# Substitutions in a nanobody against a cupin domain protein

The target was the (S)-ureidoglycine aminohydrolase cupin domain-containing protein from Alphaproteobacteria.

Target sequence: MSNQTITRIDQNVPVIESDISSEKLVSGNAATKLWNAFSDSTEQFHVGQWSSEPCKLNVSYSENELCVLVEGTATIENQDGESWTYSEGDAFIIPAGFIGTWESVTAVRKIYAAFELA

Starting nanobody, numbered sequentially along the chain: EVQLVESGGGLVQPGGSLRLSCAASGFTFERKDMSWVRQAPGKGLEWVATIFGNGDIAYYVDSVKGRFTISRDNAKKSLYLQMNSLRAEDTAVYYCARVSFGHWFGFLVEGVKHRGQGTLVTVSS

Predicted complex (target, then binder):
């Protein structure tokens, strides 16, 4: 690509709709949507939006992820039972190596920026 | 560069067992969730199992639960699949795969962008 452009983070990119695997889903509705707006040429840096219906998911992060909640309420819990609850307007980082659960207490939508080590 | 090399496939009778191995290099193995996926003749890719980077938690497609065990040895940078009670429908090329962008794609074939050349498992009389 000889041109550099600026990428808006929105829902105008093709959506990936998926049901979360029954193994990953702890409870609730598995319906999710992903609008991945940007991936760099190394495929290590990804930015977009993600949404889900209310659900609780097992998660294992191989990447550092900035999350900015634009709708809803989410609770993150680690394997020791410590938890953090965030709502619309909150920003937080889930670090690489995190294992636990993500609960969309309500339907949620977030902006994410994720960096995965090579 | 990421390299994944599968081995251990072969011809086995129904009810038999095989152990697949995968040697990994070119990335920090213990930080990545790893999966086995398979492709039966004339079919698309099917996710089989995923194991988290530290090895504590593993997930399986329903059709292999109780028969297959995924494991890893982070010191040896190796991933394994123990396959017991094999059936004809398990016949496939099996691929070891590094999960990319893992927490959202780990149980989807779209999340397995780096995989090896595969090892063939044939289950037949």

All structures and outcomes described here were computed predictions, and none was measured.

Round 1. Changing the binder's phenylalanine 52 to tryptophan in CDR2 and phenylalanine 101 to isoleucine in CDR3 seemed unfavorable to predicted binding. Phe52 had rested against target Val59, Ser60 and Ile99, and Phe101 against target His46, Tyr112 and Ala114. The variant could not be placed reliably, and neither substitution could be blamed alone. The starting design remained the template, the best design so far.

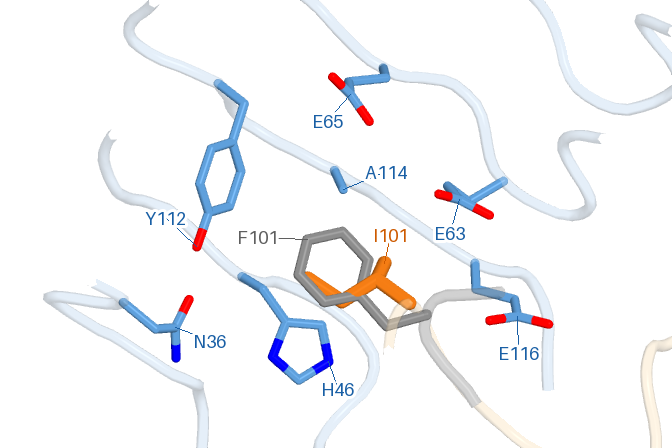
Phenylalanine 101 to isoleucine, with the old side chain gray, the new one orange, and target residues including His46, Tyr112 and Ala114 blue. Throughout, dashed lines are the polar contacts of just the one model drawn; the text counts only contacts that most of the models share.

Round 2. Arginine 31 to tyrosine, in CDR1, yielded a binder predicted to grip about as firmly as the template, which was kept. Arg31 had leaned on target Leu117, whereas the tyrosine only grazed target Tyr61 and Ser62. A salt bridge and a hydrogen bond disappeared elsewhere without evident cost.

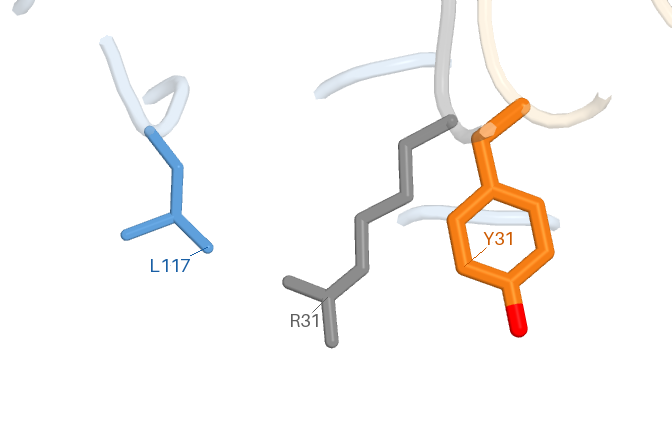
Arginine 31 to tyrosine, with target Leu117.

Round 3. Tyrosine 59 to arginine in CDR2, with tryptophan 104 to aspartate in CDR3, likely made a looser binder, by prediction. Tyr59 had contacted target Glu23 and Asn58, while Trp104 had lain against target Trp50 and Lys110 and hydrogen-bonded to Glu65. No dependable pose emerged, and the pair was dropped. An aspartate near that glutamate might be repelled, but it was never tested alone.

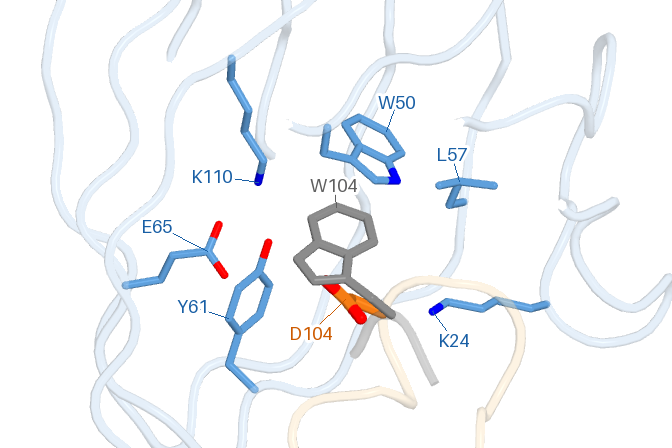
Tryptophan 104 to aspartate, laid onto the earlier pose, with target Trp50, Glu65 and Lys110.

Round 4. When tryptophan 104 to leucine was put into the binder, predicted affinity rose sharply. The CDR3 residue exchanged its contacts with target Trp50, Lys110 and Glu65 for packing against Leu34 and Tyr112. The pose shifted, adding hydrogen bonds from binder Asn54 and Ser100 to target Gln79 and Glu116, respectively. A smaller hydrophobic side chain may have let the whole nanobody settle better. This variant became the template.

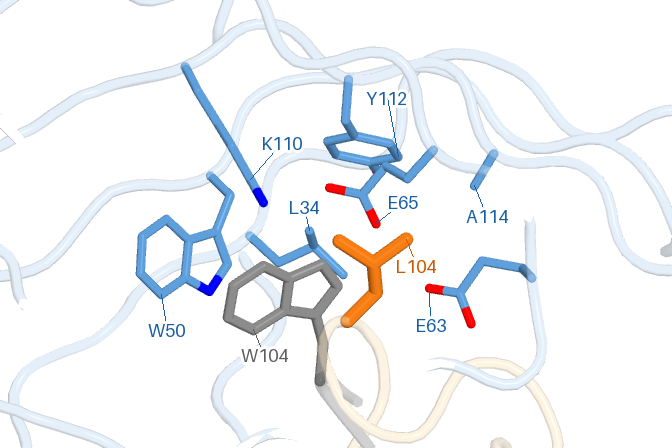
Tryptophan 104 to leucine, with target Leu34, Trp50, Glu65 and Tyr112.

Round 5. The CDR3 variant combining valine 99 to serine, serine 100 to asparagine and phenylalanine 107 to methionine greatly underperformed the template in modelled binding. Position 99 lost its faint contacts, and position 100 its hydrogen bond to target Glu116. Met107 touched target Ser21 instead of Ile20 and Lys24. The pose also moved, so the damage may have been spread widely. All three were discarded.

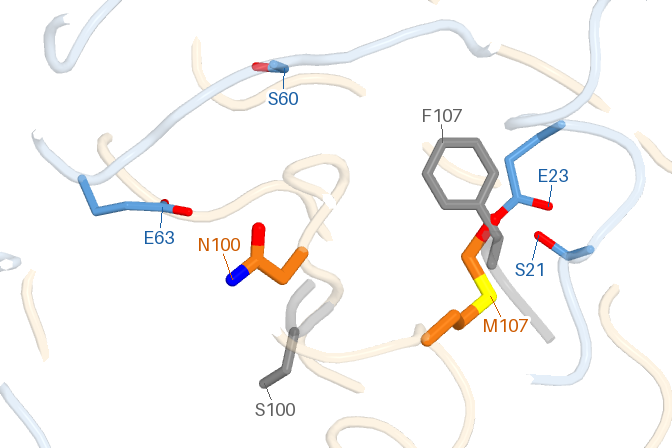
Serine 100 to asparagine and phenylalanine 107 to methionine, the old binder laid onto the new pose, with target Ser21 and Glu63.

Round 6. There was reason to expect that asparagine 54 to histidine in CDR2, with histidine 103 to arginine in CDR3, made binding much weaker. Asn54 had hydrogen-bonded to target Gln79, and His103 to target Tyr61 and Lys110. Larger side chains may not have fitted these polar sites, though without a trustworthy pose this remained a guess. The template stood.

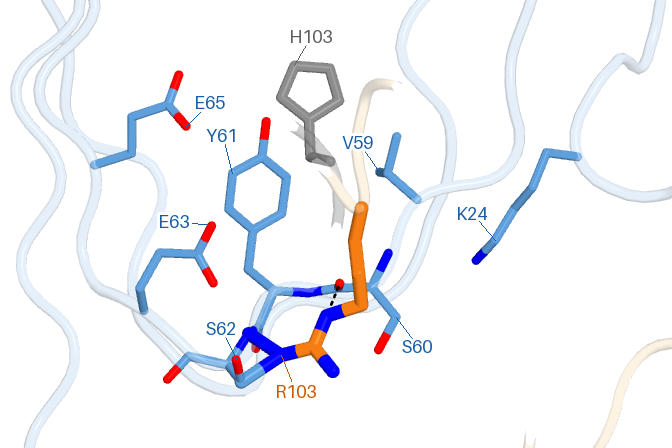
Histidine 103 to arginine, with target Lys24, Tyr61, Glu63 and Glu65.

Round 7. Lysine 113 to histidine, in CDR3, seemed inconsequential for predicted binding and was not kept. The lysine had hydrogen-bonded to the backbone of target Glu43, a residue the shorter histidine merely brushed. That bond apparently contributed little.

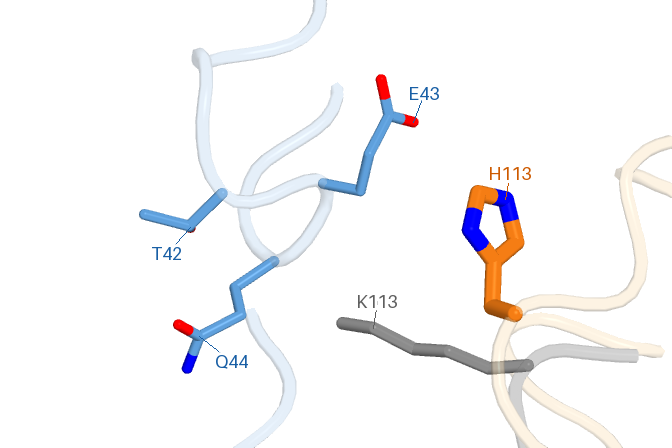
Lysine 113 to histidine, with target Thr42, Glu43 and Gln44.

Round 8. Asparagine 54 to histidine, with leucine 104 to valine, yielded a binder predicted to grip far less firmly than the template. Its placement was uncertain, and it was set aside. Valine may have been too short to reach target Leu34 and Tyr112 as leucine had. However, His54 had also featured in round 6, making it an equally plausible cause.

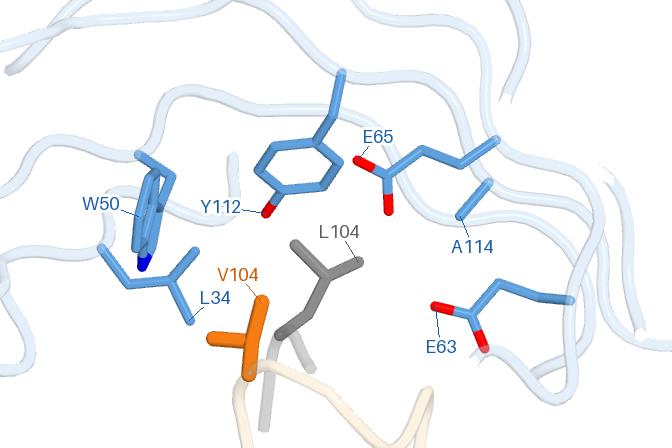
Leucine 104 to valine, with target Leu34, Trp50 and Tyr112.

Round 9. Glycine 53 to proline in CDR2, with phenylalanine 107 to tyrosine in CDR3, likely made a tighter binder, as modelled. Gly53 had made no lasting contact, but proline set its ring against target Ile99. Tyr107 hydrogen-bonded to target Lys24, where phenylalanine had only packed. Either contact could have helped, as could proline's stiffening of the loop, despite a lost salt bridge between binder Lys32 and target Glu116. Both substitutions entered the template.

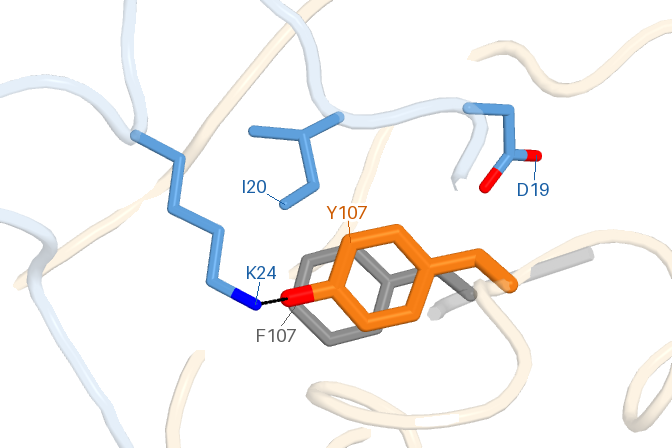
Phenylalanine 107 to tyrosine, with target Asp19, Ile20 and Lys24.

Round 10. When aspartate 33 to glycine in CDR1 and tyrosine 59 to leucine in CDR2 were introduced, predicted affinity fell. Leu59 preserved the packing against target Glu23 and Lys24, but Gly33 lost the hydrogen bond to target Ser60, and binder Phe52 came away from target Ile99. These losses may have outweighed the contacts gained elsewhere. Neither substitution was retained.

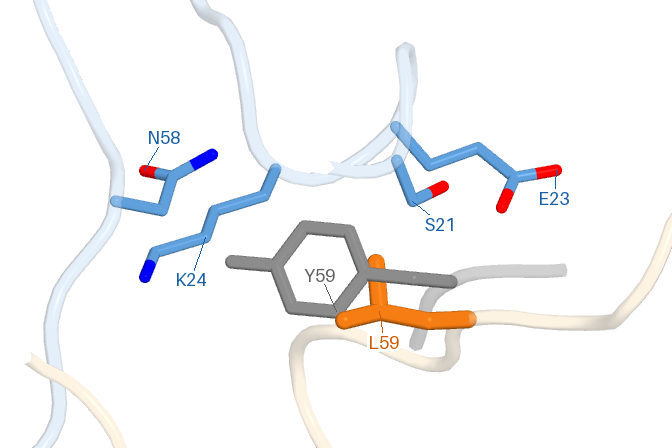
Tyrosine 59 to leucine, with target Glu23, Lys24 and Asn58.

Round 11. The variant with lysine 32 to tyrosine in CDR1, plus phenylalanine 105 to tyrosine and lysine 113 to arginine in CDR3, paralleled the template in computed binding. Tyr32 added contact with target Glu116, while Tyr105 kept target Ile16 and Leu34 but lost Asn36 and His46. Arg113 replaced a salt bridge to target Glu43 with a hydrogen bond to its backbone. Gains and losses may have cancelled, and the template stayed.

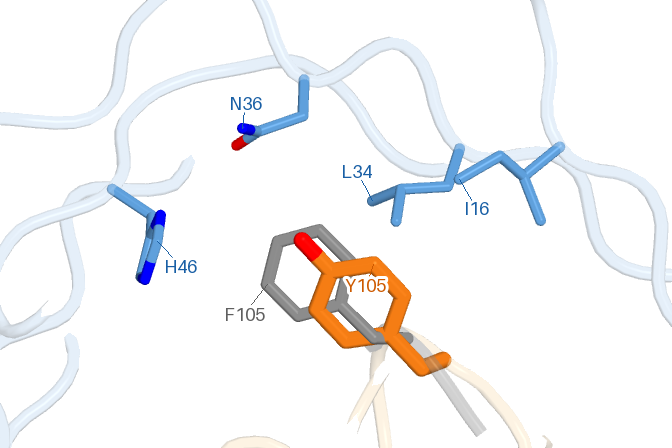
Phenylalanine 105 to tyrosine, with target Ile16, Leu34, Asn36 and His46.

Round 12. There was reason to expect that arginine 31 to tyrosine, lysine 32 to tyrosine and aspartate 33 to glutamate, all in CDR1, made binding stronger. Position 31, previously just skimming target Ser62, now lay against Ala96 and Gly97. Tyr32 reached target Glu116 as well as Ser62. Glu33 kept the hydrogen bond to target Ser60 and, one carbon longer, added a salt bridge to Lys24. Both tyrosines had appeared in neutral rounds on earlier templates, which hinted at the glutamate or a joint effect without isolating either. All three joined the template.

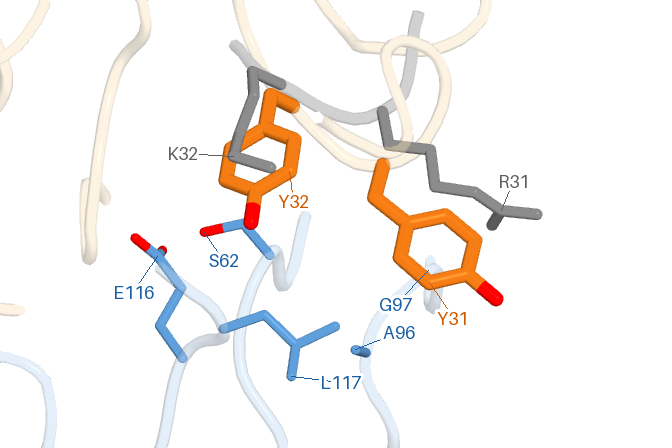
Arginine 31 to tyrosine and lysine 32 to tyrosine, with target Ser62, Ala96, Gly97 and Glu116.

Round 13. Histidine 103 to alanine, in CDR3, seemed to make little difference to predicted binding. Alanine still touched target Tyr61, and the loop's backbone gained hydrogen bonds to target Ser60, Ser62 and Glu63. These perhaps offset losses such as the bond from binder Ser100 to target Glu116. The template kept histidine.

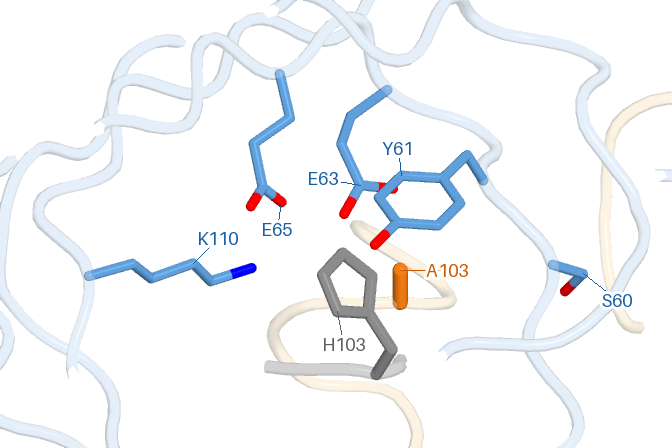
Histidine 103 to alanine, with target Ser60, Tyr61 and Glu63.

Round 14. Tyrosine 32 to histidine yielded a binder expected to grip about as firmly as the template. Both rings lay against target Ser62 and Glu116, suggesting that a smaller aromatic sufficed at this CDR1 site, although binder Phe101 lost its backbone hydrogen bond to that glutamate. Tyrosine was retained.

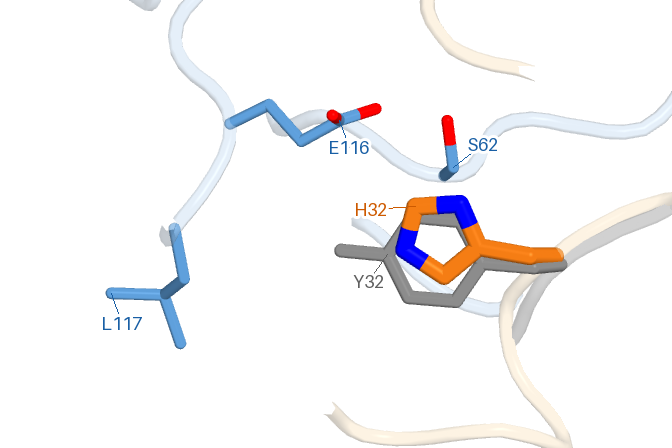
Tyrosine 32 to histidine, with target Ser62, Glu116 and Leu117.

Round 15. Tyrosine 59 to asparagine, in CDR2, likely left the binder neither tighter nor looser, by prediction. Asparagine stayed against target Glu23 and traded contact with Lys24 for a hydrogen bond to Ser21. This polar patch apparently did not require a ring. The template was unchanged.

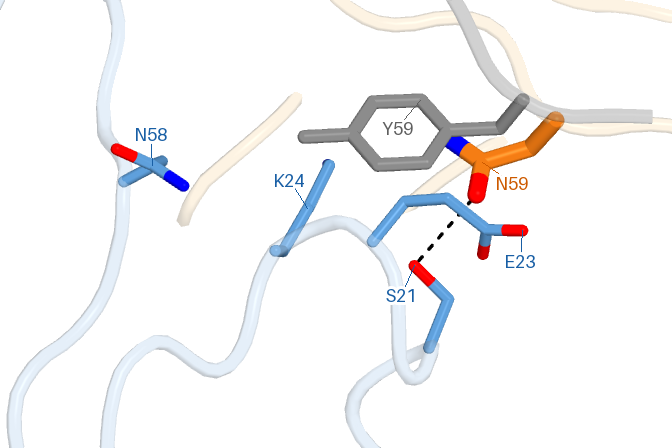
Tyrosine 59 to asparagine, with target Ser21, Glu23 and Lys24.

Round 16. When phenylalanine 101 to leucine, phenylalanine 105 to tyrosine and lysine 113 to arginine went into CDR3, predicted affinity fell. Phe101 had touched target Gln44, His46, Glu63, Ala114, Phe115 and Glu116, of which leucine kept only His46 and Glu63. Tyr105 again lost target Asn36 and His46, while Arg113 preserved the salt bridge to target Glu43. Those two substitutions had been tolerated in round 11, so the missing ring at 101 was the likeliest cause, though unproven. The set was rejected.

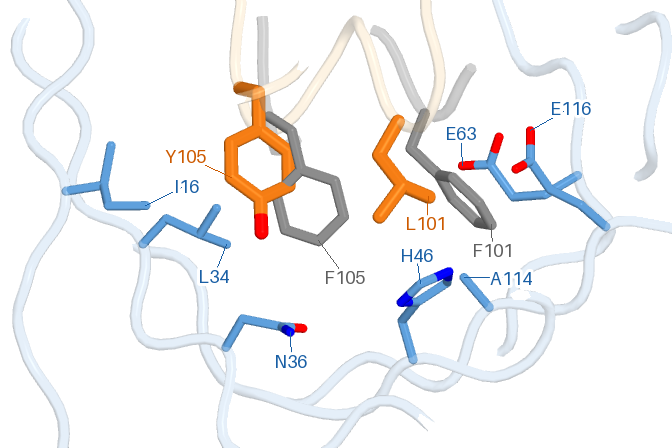
Phenylalanine 101 to leucine and phenylalanine 105 to tyrosine, with target Leu34, His46, Glu63 and Glu116.

The best design was the template from round 12, predicted to bind far better than the starting nanobody, with a confidently modelled interface. It carried the new residues Tyr31, Tyr32, Glu33, Pro53, Leu104 and Tyr107.

Final sequence: EVQLVESGGGLVQPGGSLRLSCAASGFTFEYYEMSWVRQAPGKGLEWVATIFPNGDIAYYVDSVKGRFTISRDNAKKSLYLQMNSLRAEDTAVYYCARVSFGHLFGYLVEGVKHRGQGTLVTVSS

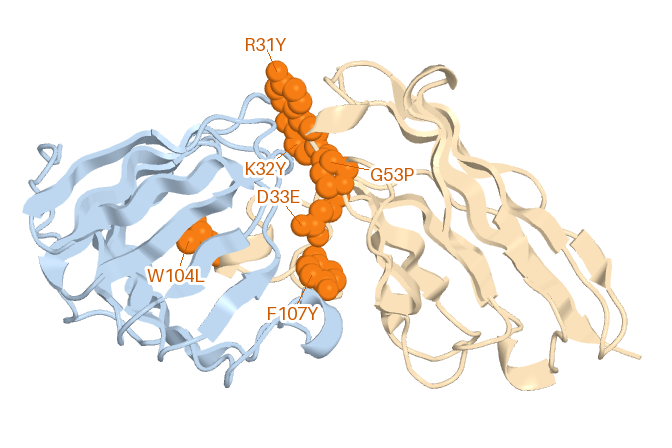
The final complex, with the target pale blue, the binder pale orange and side chains that differ from the start as orange spheres.

The predictions favored a hydrophobic CDR3 core: Phe101 against target His46, Ala114 and Phe115, Leu104 against target Leu34, Trp50 and Tyr112, and Phe105 alongside. Leucine at 104 was the only substitution to improve predicted binding when tested alone. Around that core, they favored rings at binder positions 31 and 32, glutamate at 33 reaching target Lys24 and Ser60, Phe52 and Pro53 covering target Ile99, and Tyr107 beside target Lys24. Binder Arg98 and Ser100 supplied polar partners for target Glu116.

Binder positions 32, 59, 103 and 113 each tolerated a single replacement, so they appeared to offer some freedom. The changes to avoid, all judged only in combinations, were an aliphatic residue at 101, aspartate or valine at 104, histidine at 54, arginine at 103, and the removal of the hydrogen-bonding acid at 33 or serine at 100.